# Nanobody substitutions at the KikA interface

The target is the IncN plasmid KikA protein from Burkholderia.

Target sequence: MKIRMLSLAAIVLAAAVSGQAEAKDNNDACGAILCLVGEAMGQGGGRACTPYLAKYFAIQVFHHGFSASRTASARRDFLNQCSSGDPAQKSLIDSRYGSKRDGP

Starting nanobody, numbered sequentially like the target: QVQLVESGGGLVQAGGSLRLSCAASGYTSSIELMGWFRQAPGKEREGVAAMAWDTDATLYADSVKGRFTISRDKGKNTVYLQMDSLKPEDTATYYCAADLDTDDPFPYEQWGQGTQVTVSS

Computed backbone of the complex, before any changes:
């Protein structure tokens, strides 16, 4: 009689709602992750990385002058458009580069 | 402006562990990242692990993930590399390096002298 809890159904509903297919990744965000990881590991990607680095560092937010914290937040949102990106990589990129006005 | 001194290298059997230390001195407030690198004879230097100085953010080379752990003690201006499950392939000179917040755009401006790690089979 207690088997009607349908924790399976509740789990399925939660999984179905939260288990939606991943959105298509933004190639610019994924490229930025790959290129910035290379920079952080001392092995930058050269000119192939120039467009990806340029897009990342062009994200700048001003609020009574350059806002490091708002810029970091906007860059984090950009990197998260690459859902396949490693969270640890994104976190290190945010820490090192997220609040910097100019890049390497 | 930043001096780095590694220690903790040595000879260890495969499967063993070592902990490397890198003590930083000088203008350490300029450090953005600390990194561990290694170079075996006749090979190019490769990044092993990196850590943001002011956060817990870390990054590892695929070849060491799950075996090596980078950490730091900001009070001692020291970064560590715990190396477990060592393999003969890990034999190299290990260097710590600091990526500084300067006008120079090149990463990892300051390097230690290196410490030898030899893993016997």
């Amino acid at each position: 009689m207690k088997i009607r809890m349908l924790s399976l159904a509740a789990i399925v509903l939660a999984a179905a709602v939260s288990g939606q297919a991943e959105a298509k990744d933004n190639n610019d965000a994924c490229g930025a992750i790959l290129c910035l990881v290379g920079e952080a590991m001392g092995q930058g990607g050269g000119r192939a990385c120039t467009p990806y680095l340029a897009k990342y560092f062009a994200i700048q937010v001003f609020h009574h002058g350059f806002s490091a914290s708002r810029t970091a937040s906007a860059r984090r949102d950009f990197l998260n458009q690459c859902s396949s990106g490693d969270p640890a990589q994104k976190s290190l990129i945010d820490s090192r580069y997220g609040s910097k006005r100019d890049g390497p | 402006q930043v001096q780095l001194v590694e220690s903790g290298g040595g000879l260890v059997q495969a499967g063993g562990s070592l902990r490397l230390s890198c003590a930083a001195s000088g203008y350490t407030s300029s450090i953005e990242l600390m990194g561990w690198f290694r170079q075996a004879p006749g090979k190019e230097r490769e990044g092993v692990a990196a850590m943001a100085w002011d956060t817990d953010a870390t990054l590892y080379a695929d070849s060491v993930k799950g075996r090596f752990t980078i950490s730091r003690d900001k009070g001692k201006n020291t970064v560590y590399l715990q190396m477990d499950s060592l393999k003969p392939e890990d034999t190299a000179t290990y260097y710590c390096a600091a990526d500084l917040d300067t006008d120079d755009p090149f990463p990892y401006e300051q390097w230690g002298q290196g410490t030898q790690v030899t893993v016997s089979s």

Every structure and binding outcome here is a prediction drawn from a modeled interface, not a measurement.

## 1. Y108V

Y108, in the binder's CDR3, rests against target A40 and G42 and hydrogen-bonds to the A40 backbone. Predicted binding after Y108V is much weaker, and the starting design remains the incumbent.

The variant cannot be placed reliably on the target. Valine has neither tyrosine's ring nor its hydroxyl, so it probably gives up both the packing and the hydrogen bond.

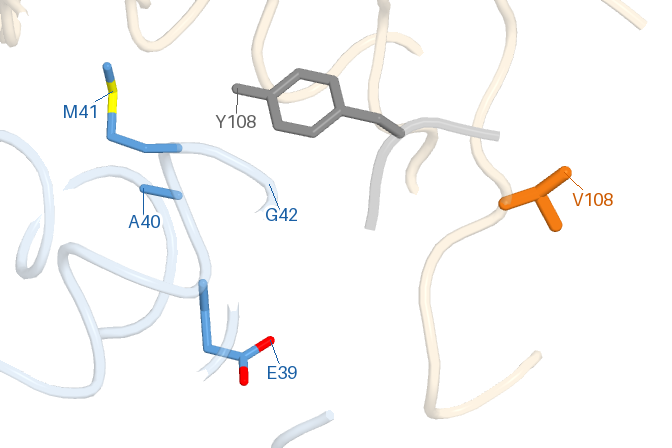
Y108V overlaid on the earlier pose, with the old side chain gray, the new one orange and target E39, A40, M41 and G42 blue. The close-ups each come from a single predicted structure, whose polar contacts are dashed; the text counts only contacts that most of the models share.

## 2. L33I and T58L

Binder L33 in CDR1 lies against target A40 and R96, while T58 in CDR2 only grazes target A88 and L92. The modeled interaction of this variant loses a great deal of strength against the incumbent.

No dependable pose emerges. Isoleucine's branch near the backbone may fit poorly, or leucine may crowd position 58, but the two effects cannot be separated.

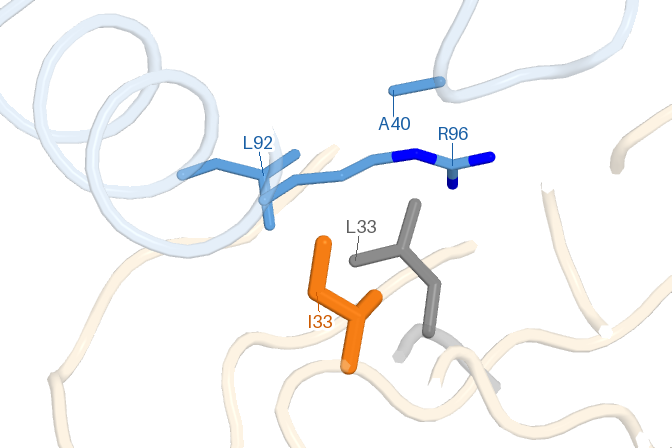
L33I beside target A40, L92 and R96.

## 3. P105V and P107K

Both prolines belong to the binder's CDR3, where P105 contacts target P104 and P107 brushes target E39. With P105V and P107K installed, the nanobody is predicted to be a superior binder, and it becomes the incumbent.

The V105 backbone hydrogen-bonds to target R96, while K107 has no lasting contact. Between them, binder F106 gains packing against target L36, L53 and F57, although binder Y108 loses touch with target G42. Replacing the prolines may let the loop settle its phenylalanine into a hydrophobic patch. The credit belongs to the pair.

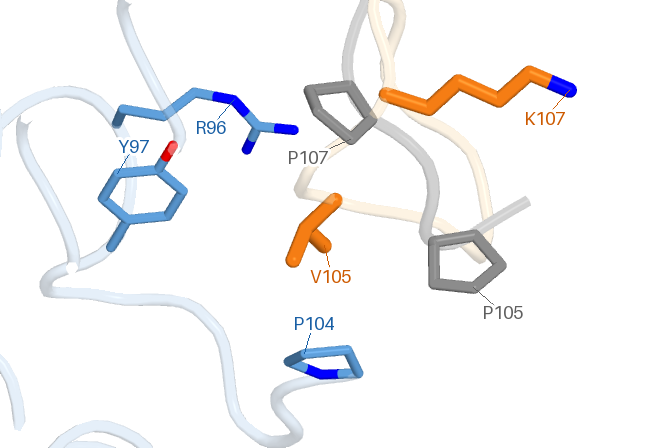
P105V and P107K near target R96, Y97 and P104, with the old binder overlaid on the new pose.

## 4. L59I and D101F

Binder L59 in CDR2 nestles among target V37, M41, Q89 and L92. D101 in CDR3 only skims target K100 in the incumbent. Our model suggests that L59I with D101F has little effect on recognition, and neither is kept.

I59 retains the leucine's partners except V37, and F101 leans on K100. The changes may offset each other, or both may be unimportant.

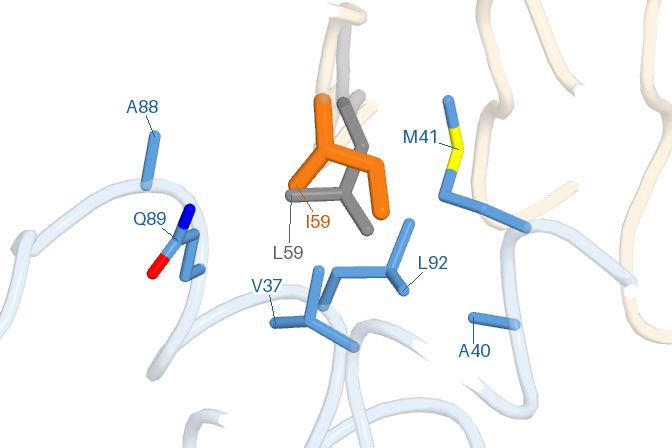
L59I among target V37, M41, Q89 and L92.

## 5. L59Y and Y108L

This variant enlarges binder L59, which touches target V37, M41, Q89 and L92, and replaces binder Y108, which packs and hydrogen-bonds at target A40. Binding after these substitutions is expected to be far weaker.

The model finds no convincing arrangement. Leucine, like valine in variant 1, lacks the ring and hydroxyl at 108. That could explain the whole loss, so L59Y cannot be judged separately.

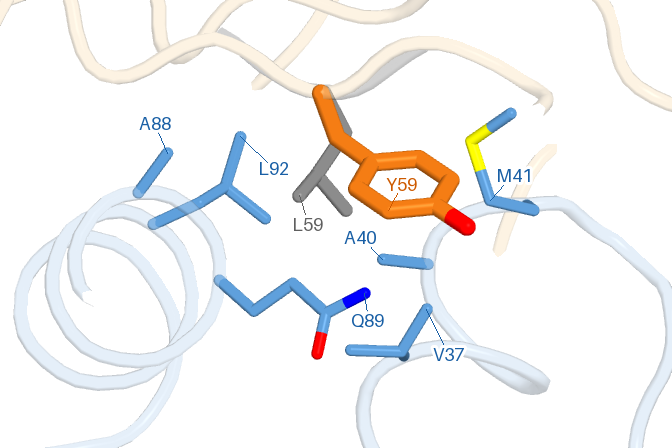
L59Y overlaid on the earlier pose, near target V37, M41, Q89 and L92.

## 6. L59N

Here binder L59 changes alone, at its seat on target V37, M41, Q89 and L92. The predicted interaction of the L59N variant falls far below the incumbent's.

Its placement is uncertain. Asparagine is close to leucine in size, but burying an amide is costly without hydrogen-bond partners, and this largely hydrophobic surface probably offers too few.

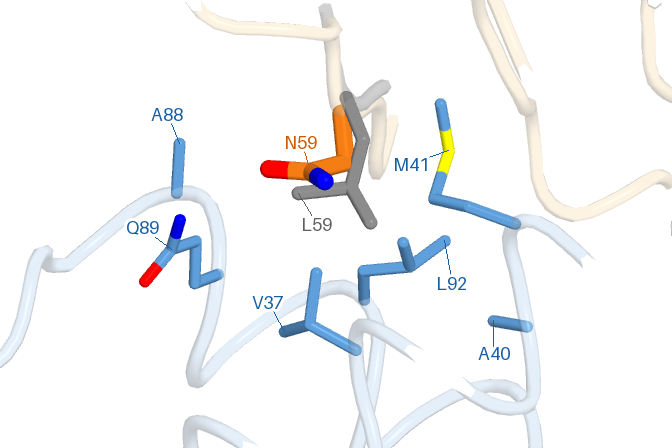
L59N facing target V37, M41, Q89 and L92.

## 7. T55R

T55 in the binder's CDR2 both touches and hydrogen-bonds to target S95. With T55R installed, the nanobody is predicted to be a greatly inferior binder.

R55 still lies against S95, but the hydrogen bond is gone. Threonine holds its hydroxyl close to the backbone, whereas arginine's polar end probably overshoots so near a partner.

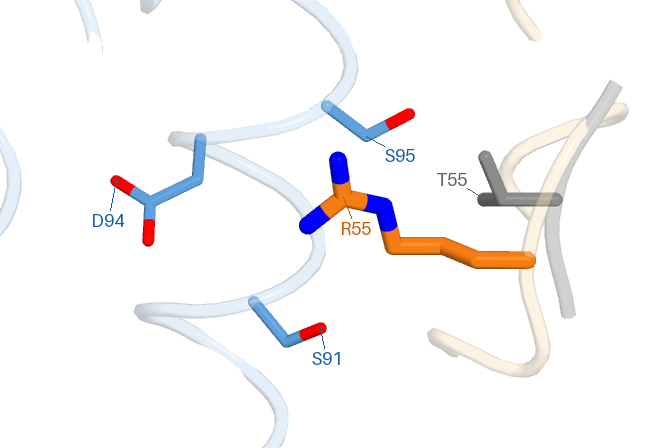
T55R beside target S91, D94 and S95.

## 8. F106R

The ring of binder F106 in CDR3 is surrounded by target L36, E39, L53, F57, Y97 and P104. Our model suggests that F106R severely hinders recognition.

No trustworthy complex results. Although E39 offers an opposite charge, the patch is mostly nonpolar and probably cannot repay the cost of stripping water from arginine.

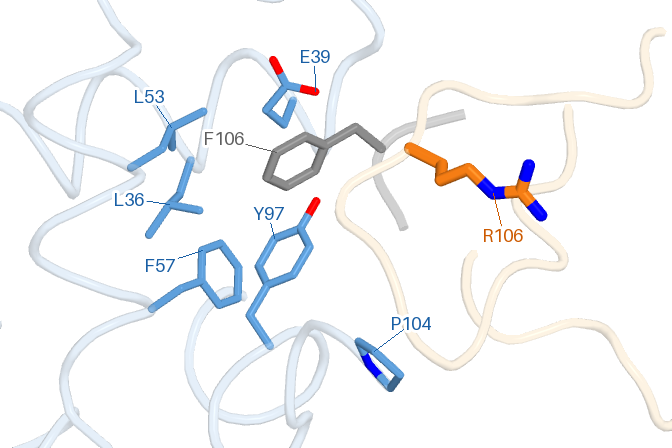
F106R among target L36, E39, L53, F57, Y97 and P104.

## 9. Y108I

In the incumbent, binder Y108 contacts target A40 and hydrogen-bonds to its backbone. Computed binding after Y108I is much weaker.

The pose is again unresolved. Isoleucine is larger than valine and fails too, which suggests that aliphatic bulk cannot replace tyrosine's reach, ring and hydroxyl.

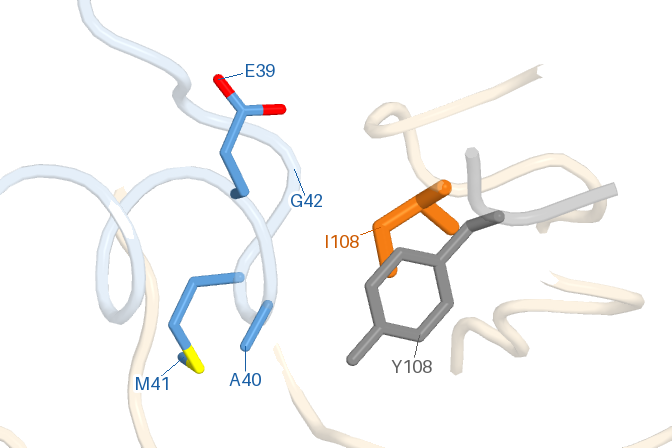
Y108I near target E39, A40, M41 and G42.

## 10. L33M and T58S

Binder L33 now touches target A40, L92 and R96, and binder T58 lightly brushes target A88 and L92. The modeled interaction of this variant keeps roughly the strength of the incumbent, which stays in place.

M33 and S58 reproduce the old contacts. Flexible methionine can plausibly fill leucine's space, and serine keeps a small polar group at the rim.

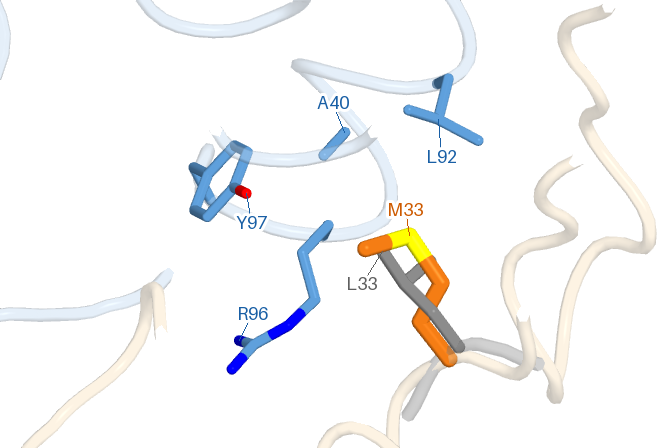
L33M beside target A40, L92, R96 and Y97.

## 11. D99Y and Y108V

In the binder's CDR3, D99 forms a salt bridge with target R96, and Y108 packs and hydrogen-bonds at target A40. With D99Y and Y108V installed, the nanobody is expected to be a far poorer binder.

The model cannot settle on a pose. Y108V was already very damaging alone, so this says little about tyrosine at 99.

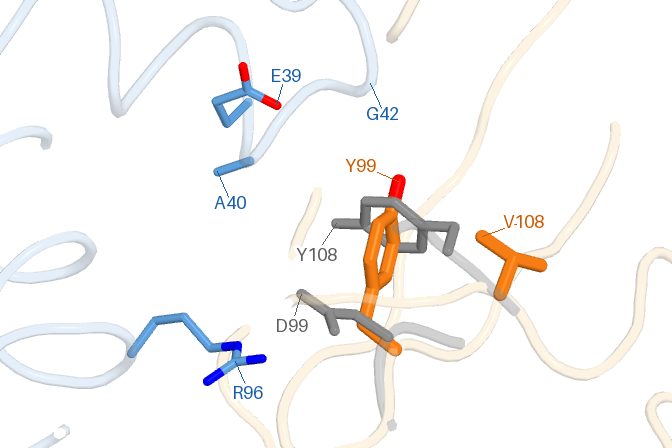
D99Y and Y108V overlaid on the earlier pose, near target E39, A40, G42 and R96.

## 12. D56G and V105P

Binder D56 in CDR2 has no persistent target contact. Binder V105, which here reverts to proline, hydrogen-bonds through its backbone to target R96. Our model suggests that the pair leaves recognition about the same, and the incumbent stands.

G56 finds no steady partner, and P105 keeps the hydrogen bond. Proline has no backbone NH, so the bond presumably uses the carbonyl, which either residue can supply.

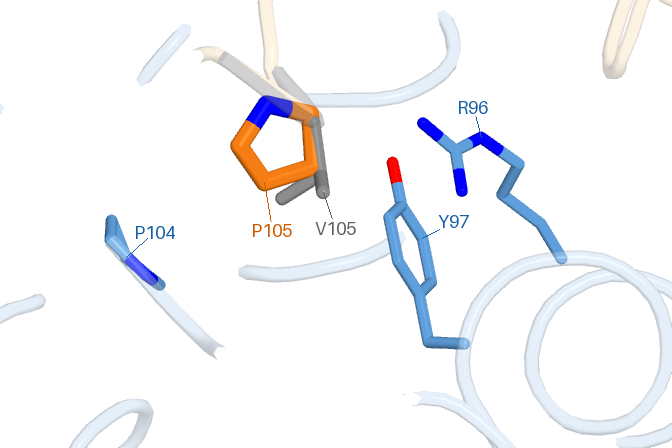
V105P beside target R96, Y97 and P104.

## 13. D99P

Binder D99, the salt-bridge partner of target R96, now changes alone. Predicted binding after D99P is far weaker.

There is no reliable pose to inspect. Proline offers R96 no polar side chain and also restricts the backbone, so it may distort CDR3. The loss therefore need not reflect the missing charge.

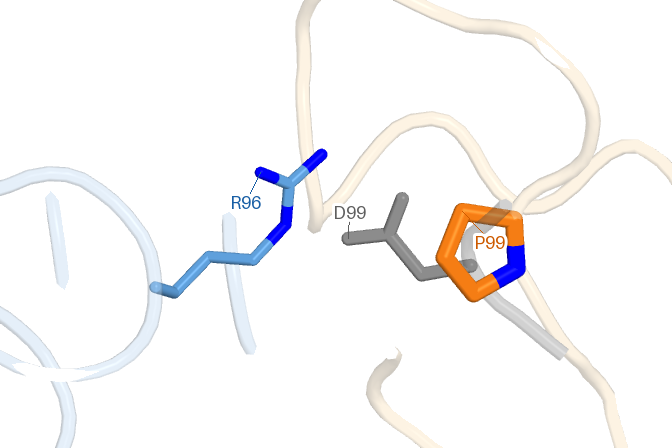
D99P overlaid on the earlier pose, next to target R96.

## 14. F106Y

This substitution adds a hydroxyl to binder F106, which contacts target L36, E39, L53, F57, Y97 and P104. The computed interaction of the F106Y variant roughly matches the incumbent's, and phenylalanine stays.

On the target, Y106 keeps F57, Y97 and P104, trades L36, E39 and L53 for R96, K100, D102 and G103, and hydrogen-bonds to the D102 backbone. Binder V105 loses its bond to target R96, and binder D104 comes near the like-charged target D102. The gains and costs appear to cancel.

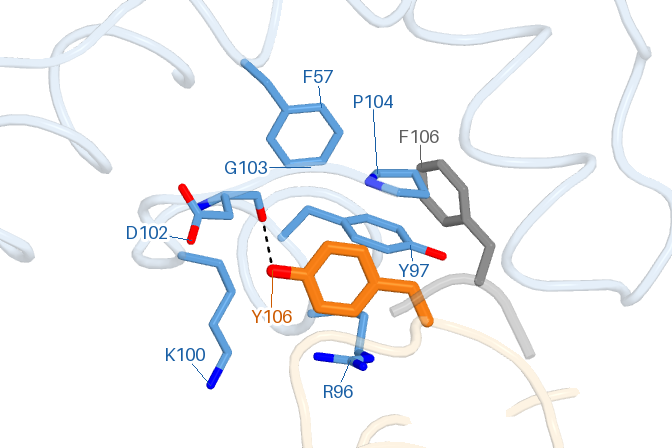
F106Y among target F57, R96, Y97, K100, D102 and P104.

## 15. D56G

Binder D56, which lacks a steady target partner, changes without any accompanying substitution. With D56G installed, the nanobody is predicted to be a better binder, and it becomes the incumbent.

G56 has no steady partner either, so contacts do not explain the gain. Glycine may ease a turn in CDR2. Variant 12 differs from this one only by proline at 105 and showed no gain, which suggests that valine is preferable there.

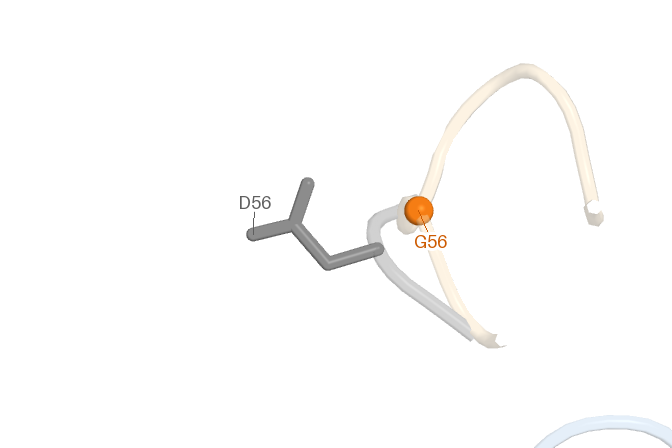
D56G, with no target residue near enough to be drawn.

## 16. F106L

Binder F106 still spans target L36, E39, L53, F57, Y97 and P104. Our model suggests that F106L hinders recognition.

L106 holds on to E39, Y97 and P104 but loses L36, L53 and F57. Leucine is suitably nonpolar, yet it seems too short to fill the patch.

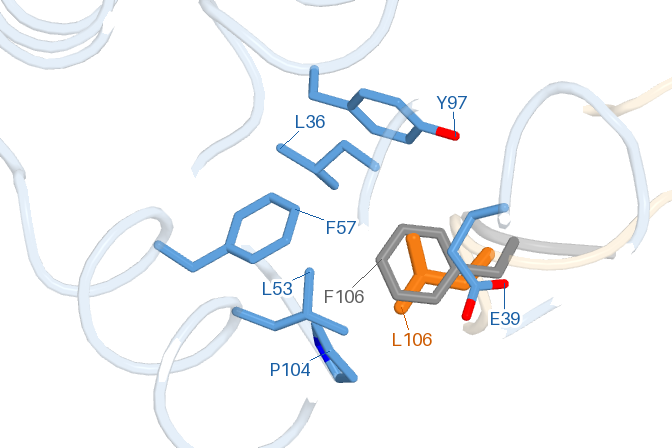
F106L facing target L36, E39, L53, F57, Y97 and P104.

## 17. D99Q

This substitution exchanges binder D99, and its salt bridge to target R96, for a longer, neutral amide. Modeled binding after D99Q is stronger, and the variant takes over as incumbent.

Q99 hydrogen-bonds to target R96 and Y97 and to the backbone of target E39. Meanwhile binder E32 in CDR1 gains a salt bridge with R96. Glutamine both donates and accepts hydrogen bonds, which probably lets it link these target segments while E32 balances the arginine's charge.

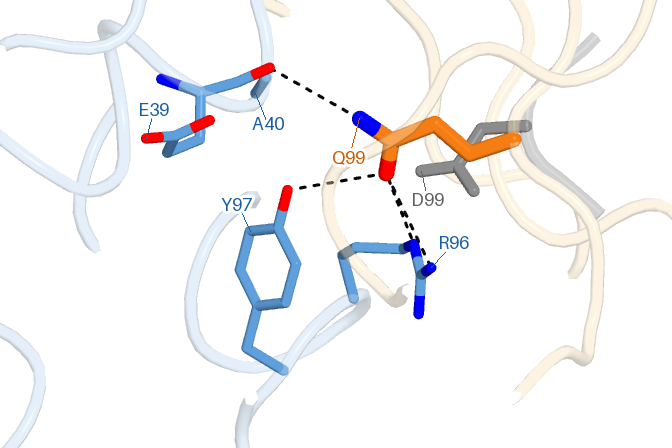
D99Q among target E39, A40, R96 and Y97.

## 18. V105Q and Y108V

Binder V105 now rests on target Y97 as well as bonding through its backbone to target R96. Binder Y108 retains its packing and hydrogen bond at target A40. The predicted interaction of this variant loses much of the incumbent's strength.

No credible pose is found. Losing Y108 is again the likely cause, and it masks any effect of V105Q.

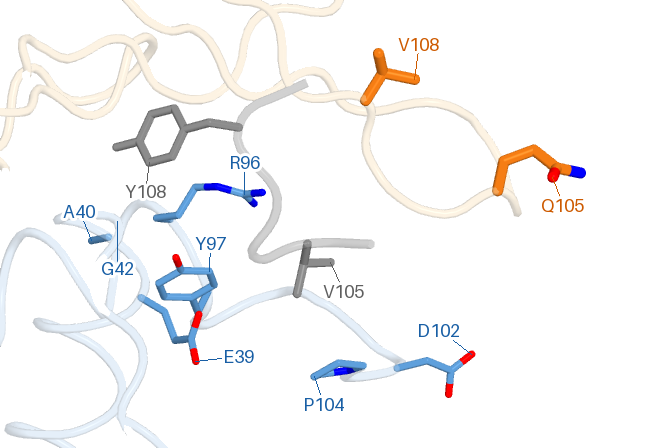
V105Q and Y108V overlaid on the earlier pose, near target A40, G42, R96, Y97 and P104.

## 19. F106Y

Tyrosine replaces F106 in a binder that now carries G56 and Q99. The phenylalanine touches target L36, E39, L53, F57, Y97 and P104. With F106Y installed, this nanobody is predicted to be an inferior binder.

Y106 stays in the patch, but it loses L36 and forms no hydrogen bond. Its hydroxyl may be buried without the compensation it found in variant 14. The same substitution can thus fare differently as the rest of the binder changes.

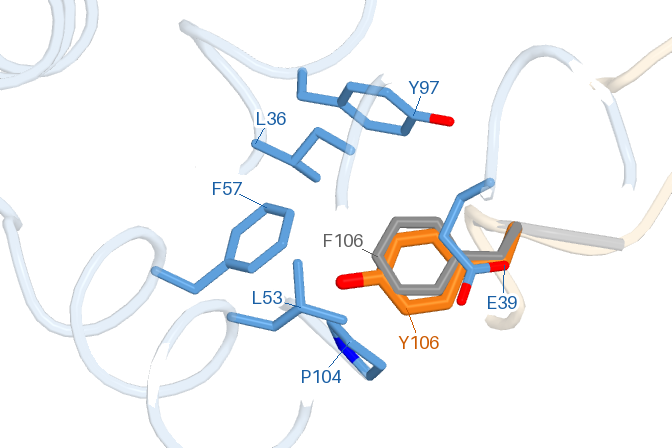
F106Y among target L36, E39, L53, F57, Y97 and P104.

## The resulting design

The best design is variant 17, which carries D56G, D99Q, P105V and P107K and is predicted to bind far more strongly than the starting nanobody.

Final sequence: QVQLVESGGGLVQAGGSLRLSCAASGYTSSIELMGWFRQAPGKEREGVAAMAWDTGATLYADSVKGRFTISRDKGKNTVYLQMDSLKPEDTATYYCAAQLDTDDVFKYEQWGQGTQVTVSS

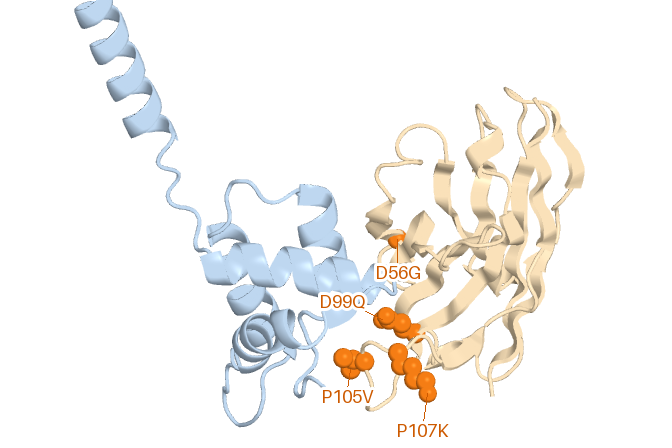
The whole final complex, with the target pale blue, the binder pale orange and the side chains that differ from the start as orange spheres.

## What KikA wants from a binder

The predictions favor two aromatic anchors in the binder's CDR3. Phenylalanine at 106 fills the patch around target L36, L53 and F57, and tyrosine at 108 reaches the backbone of target A40. Hydrophobic side chains at binder 33 and 59 cover target V37, A40, M41 and L92, with framework F37 against target M41 and G42. Leucine serves at 33 and 59, while methionine and isoleucine, respectively, are tolerated within paired substitutions.

Around this core, the model favors well-placed polar groups. Binder Q99 links target E39, R96 and Y97, binder T55 bonds to target S95, and binder E32 and D101 supply acids for target K100, with E32 also meeting R96. Loop shape appears to matter too, favoring glycine at binder 56 and valine at 105. K107 is never tested alone.

The predictions argue against aliphatic replacements for binder Y108, asparagine at 59, arginine at 55 and proline at 99. At 106, arginine is very costly, leucine is weaker, and tyrosine at best matches phenylalanine.